Fitting an antibody to an acidic loop

An aspartate sits midway along a loop of the Paenibacillaceae exosporium leader peptide, with a phenylalanine and a proline just before it and more acids just after. This loop is the core of our site, and the binder is an antibody Fv. Nothing here has been made or tested: structures and binding effects alike are predictions.

The target, possibly one domain of the protein: MTQLIDFRTSTNIVLANEGFPATTFPLGTPVAFGQVGLNVTPSDDNGGIRVLIKGEVGLFIFPDLEFDPVFQVDVVRGTTMNDPIISTTFVQYLAEIPGIQDITITAADFNVPPPQAGPLIYTIFATSVNVELGRPGPENFNASAYTG

The starting design: VH: EVQLQESGPSLVKPSQTLSLTCSVTGDLITNRRWSWIRKFPGNKLEYMGYIYRNGLTYYHPSLKSRISITRDTSKNQYYLQLNSVTTEDTATYYCASGSGAVWGAGTTVTVSS VL: DIVLTQSPATLSVTPGDSVSLSCRASQSIEFATHWYQQKSHESPRLLIKYTPLSISGIPSRFSGSGSGTDFTLSINSVETEDFGMYFCQQVKESIKTFGGGTKLEIK

Predicted starting complex, target first:
Amino acid sequence: MTQLIDFRTSTNIVLANEGFPATTFPLGTPVAFGQVGLNVTPSDDNGGIRVLIKGEVGLFIFPDLEFDPVFQVDVVRGTTMNDPIISTTFVQYLAEIPGIQDITITAADFNVPPPQAGPLIYTIFATSVNVELGRPGPENFNASAYTG
Amino acid sequence: EVQLQESGPSLVKPSQTLSLTCSVTGDLITNRRWSWIRKFPGNKLEYMGYIYRNGLTYYHPSLKSRISITRDTSKNQYYLQLNSVTTEDTATYYCASGSGAVWGAGTTVTVSS
Amino acid sequence: DIVLTQSPATLSVTPGDSVSLSCRASQSIEFATHWYQQKSHESPRLLIKYTPLSISGIPSRFSGSGSGTDFTLSINSVETEDFGMYFCQQVKESIKTFGGGTKLEIK
């Protein structure tokens, strides 16, 4: 029988009017916008560890951009972009259509090795690949670990 | 780095067509949006129009009947034509990237008989 | 058409002073304001984009603020090379418009 081991949430920005437009996704630099630490140990493992991952990130396409924007969202098992990548999503937008865009991510990880010590960490990153984009929010991230 | 340079006549007679060239180095003209802007005597700036990456154009309504912006991708150049000029078209003409991050040096055009 | 009104038309200052230049839009342009500097015999130079966003290579003494219809370019501790014309531009609409400019001159 499938059993929930742990569920964690991360809310970084609900909709940050005070930080917008001064808060942006810089050109080419991954920005961590969510991180969770799941309480998972080797003793929890009953037929494999599976993790369901959900994320949401808002972005703003400025008017008068030079290029059609490309936006990338990565989910990693760990804390950095050098850790195993669970999911990569690319979205391309038209520069002629400015405004708020919202991206939702669903990802799954399976056969997850339980950590020997400390939490099972997942981190979600956003990268504005070719142009600076606005960062209005929301920014949500959660993960649920299961076994059985 | 991207650089822009305007070229064309410095003197044009009334009723003739003003034709200017912008030569672009450091990027392909198909990768960006490009614009023409002019500065009148008295320091008034007017955004004349632009050409998009896909070749579509947008023009200031006051110029719409007289203006044409075109490009030649093989020469990496884009062009301004302004028909039926009058002395009120006397200005310094600039080419610029669509974001306004890069401007040419400008070329002064006088419309006079 | 969106009209941008800049004030004052001329601002005389002593180097080292901090100043604010105003740009007012005839209707809301949210944050879609750029600022340019133009020195004598030079082409315009982009200083600030989308109201407060910095441009690489522009001195940090330049900053932008505002929203809606009221926008400000601030220069903290004016230097002699800052002398010249300053223009705001709205980029919300397909047809961009400029303000009439503010001349910054040494007192």

HC and LC mark the antibody's heavy and light chains, each numbered sequentially. Every mutant is compared with the template, the best design so far.

1. Q: HC Y52->F removes the hydroxyl from a CDR-H2 tyrosine that rests against target E96. Which is predicted to bind more tightly, mutant or template? A: The template, by far. The mutant finds no reliable pose. The hydroxyl may suit these acidic surroundings, but the original contacts don't explain so large a loss.

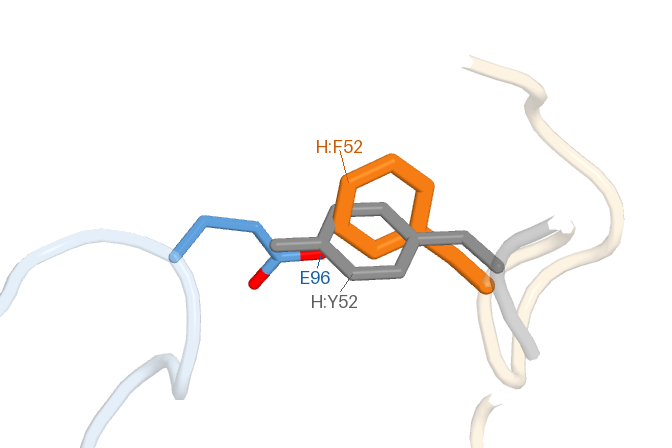
HC Y52->F near target E96, with the old side chain gray, the new one orange and the target blue. In every panel, a dashed line is a polar contact in that particular model; the discussion ignores those that don't recur across predictions.

2. Q: LC K96->W replaces a CDR-L3 lysine that packs and forms a salt bridge with target D64. Is the prediction stronger binding, weaker binding or no change? A: Much weaker, with no dependable pose. Tryptophan cannot pair charges with D64, and probably nothing in this mutant makes up for that.

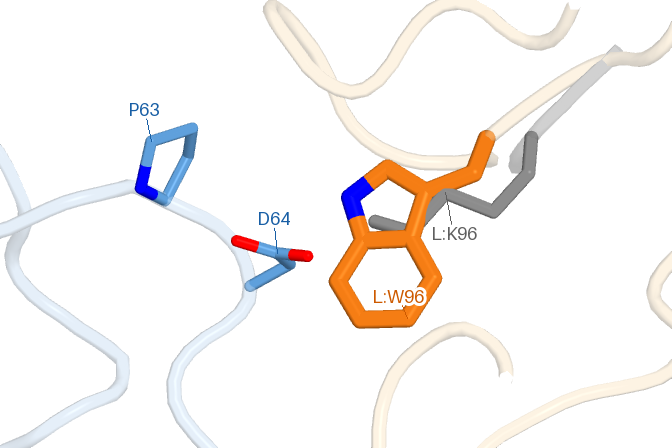
LC K96->W beside target P63 and D64.

3. Q: HC R32->Q changes a CDR-H1 arginine lying against target F67. Would the mutant be expected to outcompete the template? A: No, it would plausibly lose badly, and its placement is uncertain. Glutamine is shorter and neutral, so it may give up both the packing and an attraction to the acidic loop.

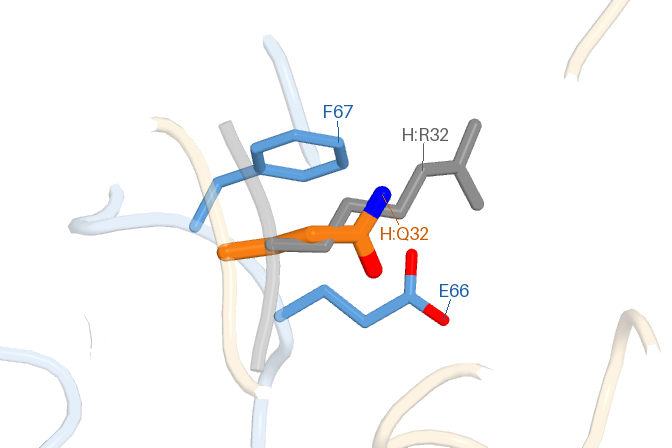
HC R32->Q beside target E66 and F67.

4. Q: HC G98->D adds an acid in CDR-H3, where glycine just grazes target D64 and E66. Which should bind more tightly? A: The template, by a wide predicted margin. No convincing pose emerges, likely because the new carboxylate repels those target acids.

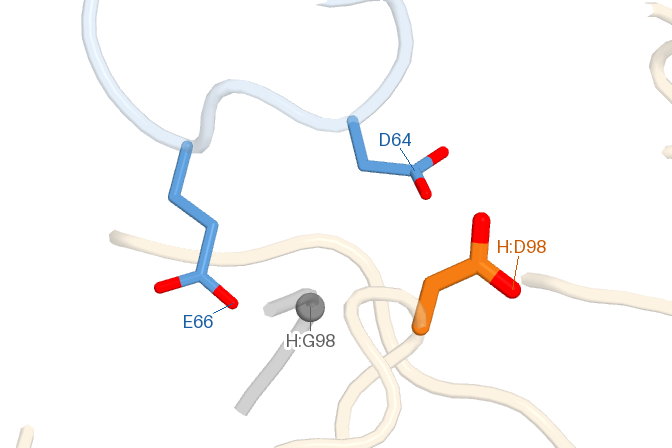
HC G98->D beside target D64 and E66.

5. Q: This mutant combines HC Y52->R, LC K49->A and LC Y50->K. HC Y52 touches target E96, the framework's LC K49 pairs with target E132, and LC Y50 in CDR-L2 covers target F62 and P63, hydrogen-bonding to the latter's backbone. Stronger, weaker or unchanged? A: Far weaker in the prediction, without a trustworthy pose. Losing a salt bridge and aromatic packing could both matter, but we can't divide the blame.

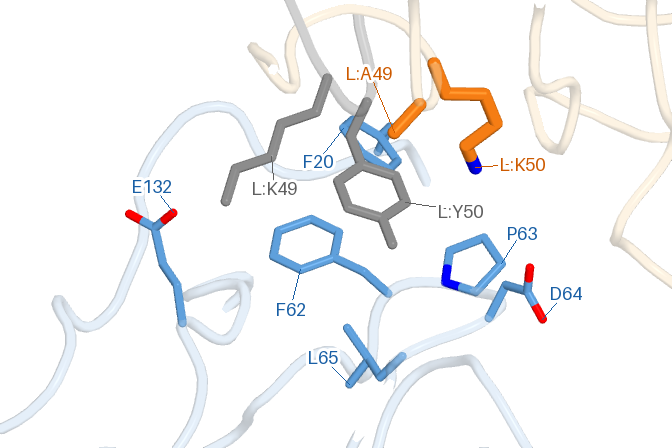
LC Y50->K and LC K49->A with target F20, F62, P63, D64, L65 and E132.

6. Q: Now take HC R53->S, HC G98->K and LC K96->W together. HC R53 in CDR-H2 forms a salt bridge with target D68, HC G98 skims target D64 and E66, and LC K96 pairs with D64. Would this outcompete the template? A: Plausibly yes, the prediction says, and it becomes the template. The pose shifts: HC R33 leaves D64 to pack on target E66, hydrogen-bond to its backbone and pair with D68. HC S53 has no steady contact, LC W96 packs on D64, and HC K98 lightly brushes target P63 through E66, plus E96. The new lysine may restore positive charge where it is useful, though no mutation can be credited separately. Since LC K96->W loses alone, its companions evidently matter.

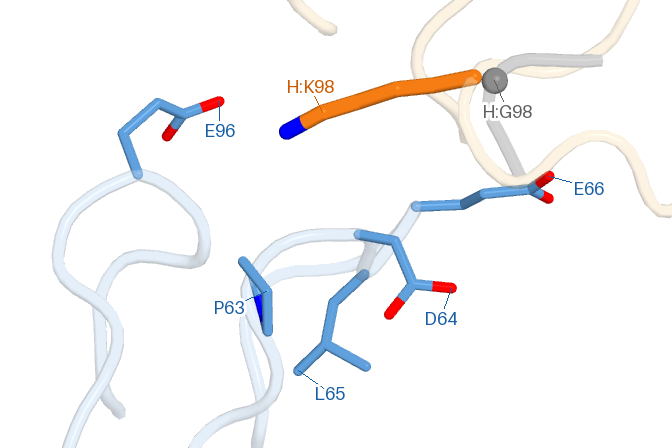
HC G98->K among target P63, D64, L65, E66 and E96.

7. Q: LC V91->I enlarges a CDR-L3 valine that now sits on target P63. Which is modelled as the tighter binder? A: The mutant, which takes over as template. Isoleucine touches both P63 and D64, and LC F31 gains packing on target F20. The extra carbon probably fills a little spare room against the loop.

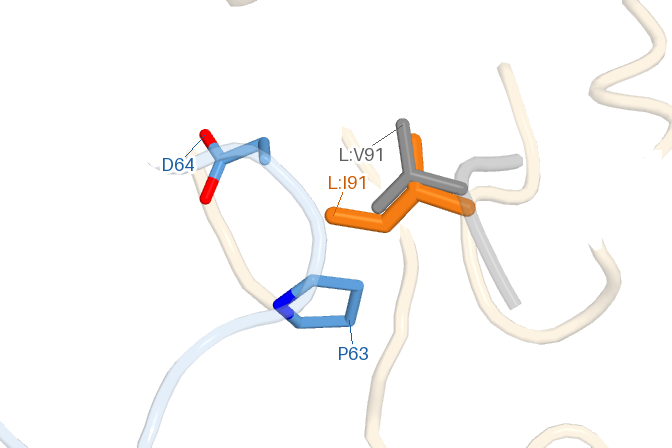
LC V91->I beside target P63 and D64.

8. Q: LC L53->R puts a charge in CDR-L2, where leucine packs on target A22, T24 and F62. Is predicted binding stronger, weaker or the same? A: Weaker. Arginine keeps only T24. LC E30 gains contacts with target G19 and F20, but LC F31 and LC Y50 leave target P21, and HC S99 stops packing on target D64. This largely nonpolar patch seems to suit leucine better.

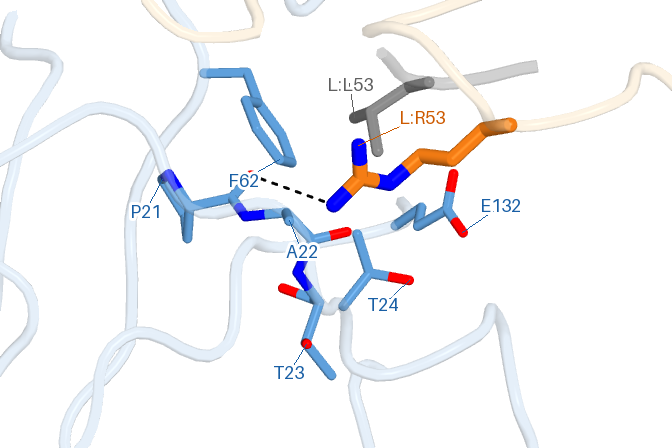
LC L53->R with target P21, A22, T24, F62 and E132.

9. Q: LC I95->P changes a CDR-L3 residue with no lasting target contact. Should the mutant outcompete the template? A: Yes, it is predicted to, and we carry it forward. Proline makes no steady contact either, though HC R33 gains a backbone-to-backbone hydrogen bond with target E66. Proline may stiffen CDR-L3, but its contacts offer no direct explanation.

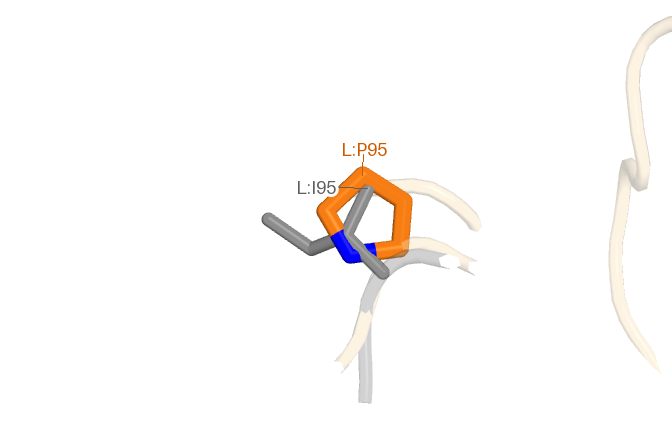
LC I95->P, with no target residue close enough to draw.

10. Q: Consider LC F31->G, LC A32->L and LC L53->R. In CDR-L1, F31 packs on target P21 and A32 has no steady partner, while LC L53 covers target A22, T24 and F62. Which should bind more tightly? A: The template is predicted far ahead. LC G31 only grazes target F20, although LC L32 reaches F20 and P63. LC R53 forms a salt bridge with target E132 as LC K49 loses its own, and LC P52 leaves A22. The new contacts apparently cannot repay the lost packing.

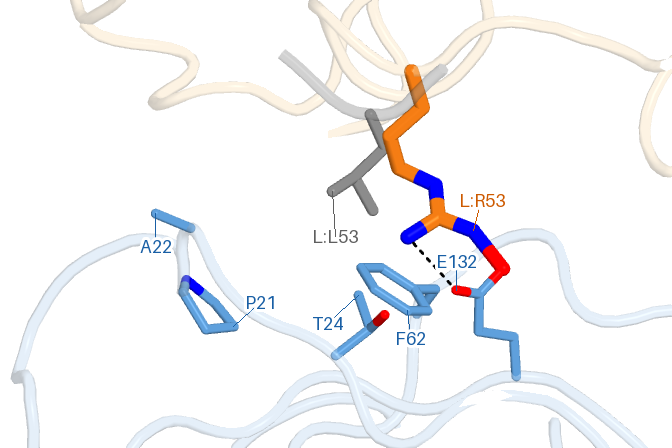
LC L53->R with target A22, T24, F62 and E132.

11. Q: Here HC L56->K, at a CDR-H2 position without steady contacts, joins LC F31->G and LC L53->R, at the residues covering target P21 and target A22, T24 and F62 respectively. Stronger, weaker or unchanged? A: Predicted binding is much weaker. HC K56 finds no partner, LC G31 merely skims target F20, and LC R53 hydrogen-bonds to the P21 backbone. LC P52 again leaves A22. Lost nonpolar packing is the likely cost.

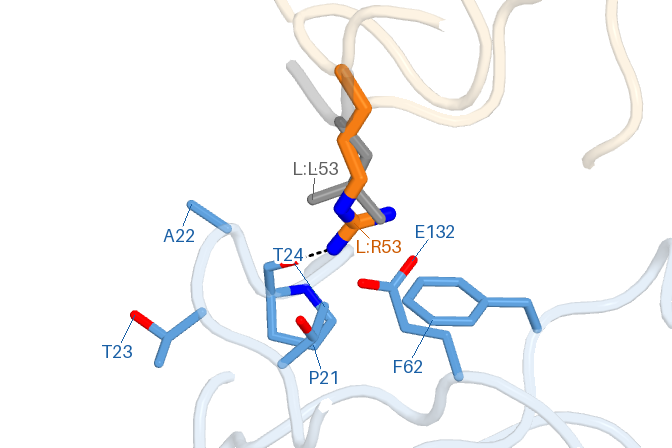
LC L53->R with target P21, A22, T24 and F62.

12. Q: LC Y50->I replaces the ring now lying across target P21, F60, F62 and P63. Would the mutant be expected to outcompete the template? A: No, it would plausibly lose. Isoleucine keeps F62 and P63 but trades P21 and F60 for target F20 and D64. LC F31 also leaves P21, and LC K49 loses its bridge to target E132. A broad ring probably spans this patch better than a branched side chain.

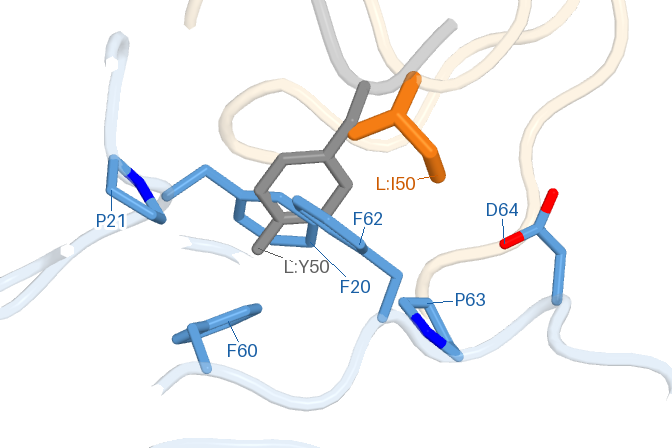
LC Y50->I among target F20, P21, F60, F62, P63 and D64.

13. Q: LC F31->G, by itself, removes the ring resting on target P21. Which is computed to bind more tightly? A: The template, by a lot. Glycine holds no steady contact, and LC P52 slips off target A22. This mutation alone is enough for a large loss, perhaps because the ring helps seat the neighboring CDR-L2.

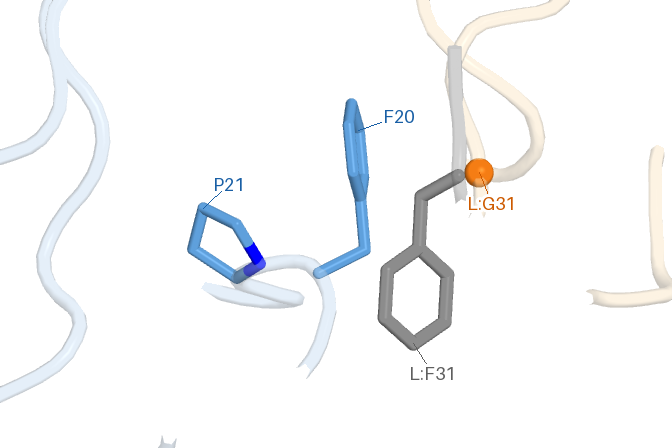
LC F31->G beside target F20 and P21.

14. Q: LC L53->R returns alone, on the template that now has LC P95, again replacing the leucine over target A22, T24 and F62. What is the prediction: stronger, weaker or no change? A: Far weaker. Arginine touches only T24, while LC F31 loses target P21, LC P52 loses A22 and LC K49 loses target E132. The leucine seems to steady its neighbors too.

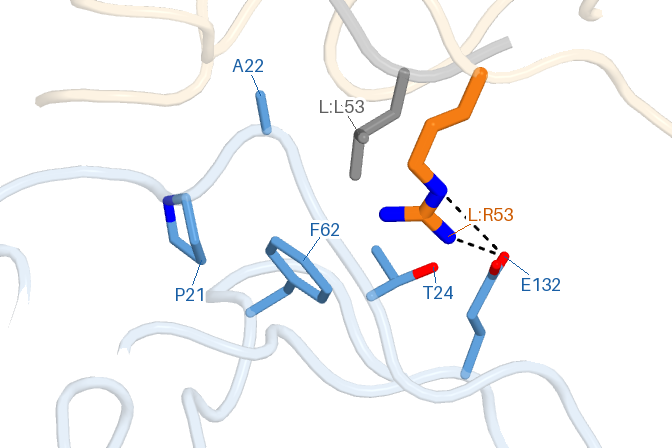
LC L53->R with target P21, A22, T24, F62 and E132.

15. Q: HC S97->T alters a CDR-H3 serine that packs and hydrogen-bonds with target E66. It comes with LC F31->G, over target P21, and LC L53->R, over target A22, T24 and F62. Would this mutant outcompete the template? A: No, it is predicted to lose heavily. Threonine preserves the E66 contacts, but LC G31 hardly reaches target F20 and LC P52 leaves A22. LC R53 packs on T24 and hydrogen-bonds to the A22 backbone. Either LC mutation is costly alone, so we learn little about threonine.

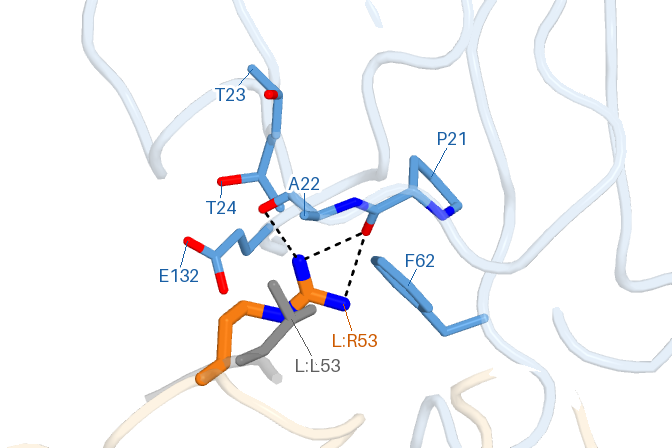
LC L53->R with target P21, A22, T24 and F62.

The best design is mutant 9, carrying HC R53->S, HC G98->K, LC V91->I, LC I95->P and LC K96->W. It is predicted to bind far better than the start, with moderate confidence in the interface.

Its sequence: VH: EVQLQESGPSLVKPSQTLSLTCSVTGDLITNRRWSWIRKFPGNKLEYMGYIYSNGLTYYHPSLKSRISITRDTSKNQYYLQLNSVTTEDTATYYCASKSGAVWGAGTTVTVSS VL: DIVLTQSPATLSVTPGDSVSLSCRASQSIEFATHWYQQKSHESPRLLIKYTPLSISGIPSRFSGSGSGTDFTLSINSVETEDFGMYFCQQIKESPWTFGGGTKLEIK

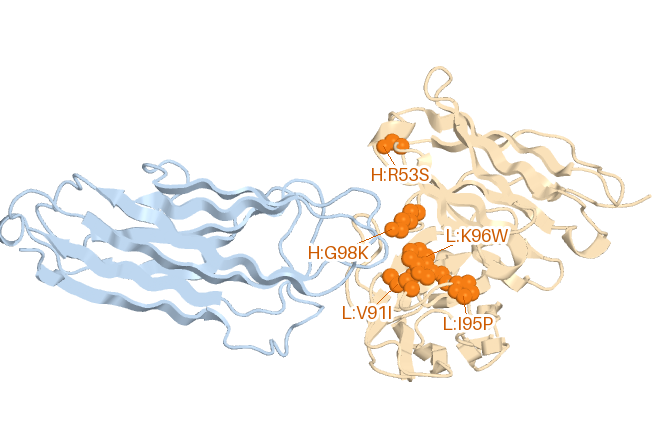
The final complex, target pale blue and binder pale orange, with side chains that differ from the start as orange spheres.

So what does this target want? On its acidic side, the predictions favor positive charges and hydrogen-bond donors. In the best design, HC R32 pairs with target E66, HC R33 with target D68 and E96, and HC K98 with E96. HC S97 and HC S99 hydrogen-bond to E66, HC Y52 to D68, HC Y50 to E96, and LC H34 to target D64. LC K49 pairs with target E132 at the edge.

On the nonpolar side, they favor rings at LC 31 and LC 50 and leucine at LC 53, together covering target P21, A22, T24, F60 and F62. LC I91 and LC W96 pack on target P63 and D64, with LC P95 favored beside them.

The predictions argue against an acid at HC 98, glutamine at HC 32, phenylalanine at HC 52, glycine at LC 31, isoleucine or probably lysine at LC 50, and arginine at LC 53. They support tryptophan at LC 96 only alongside the HC mutations it arrives with.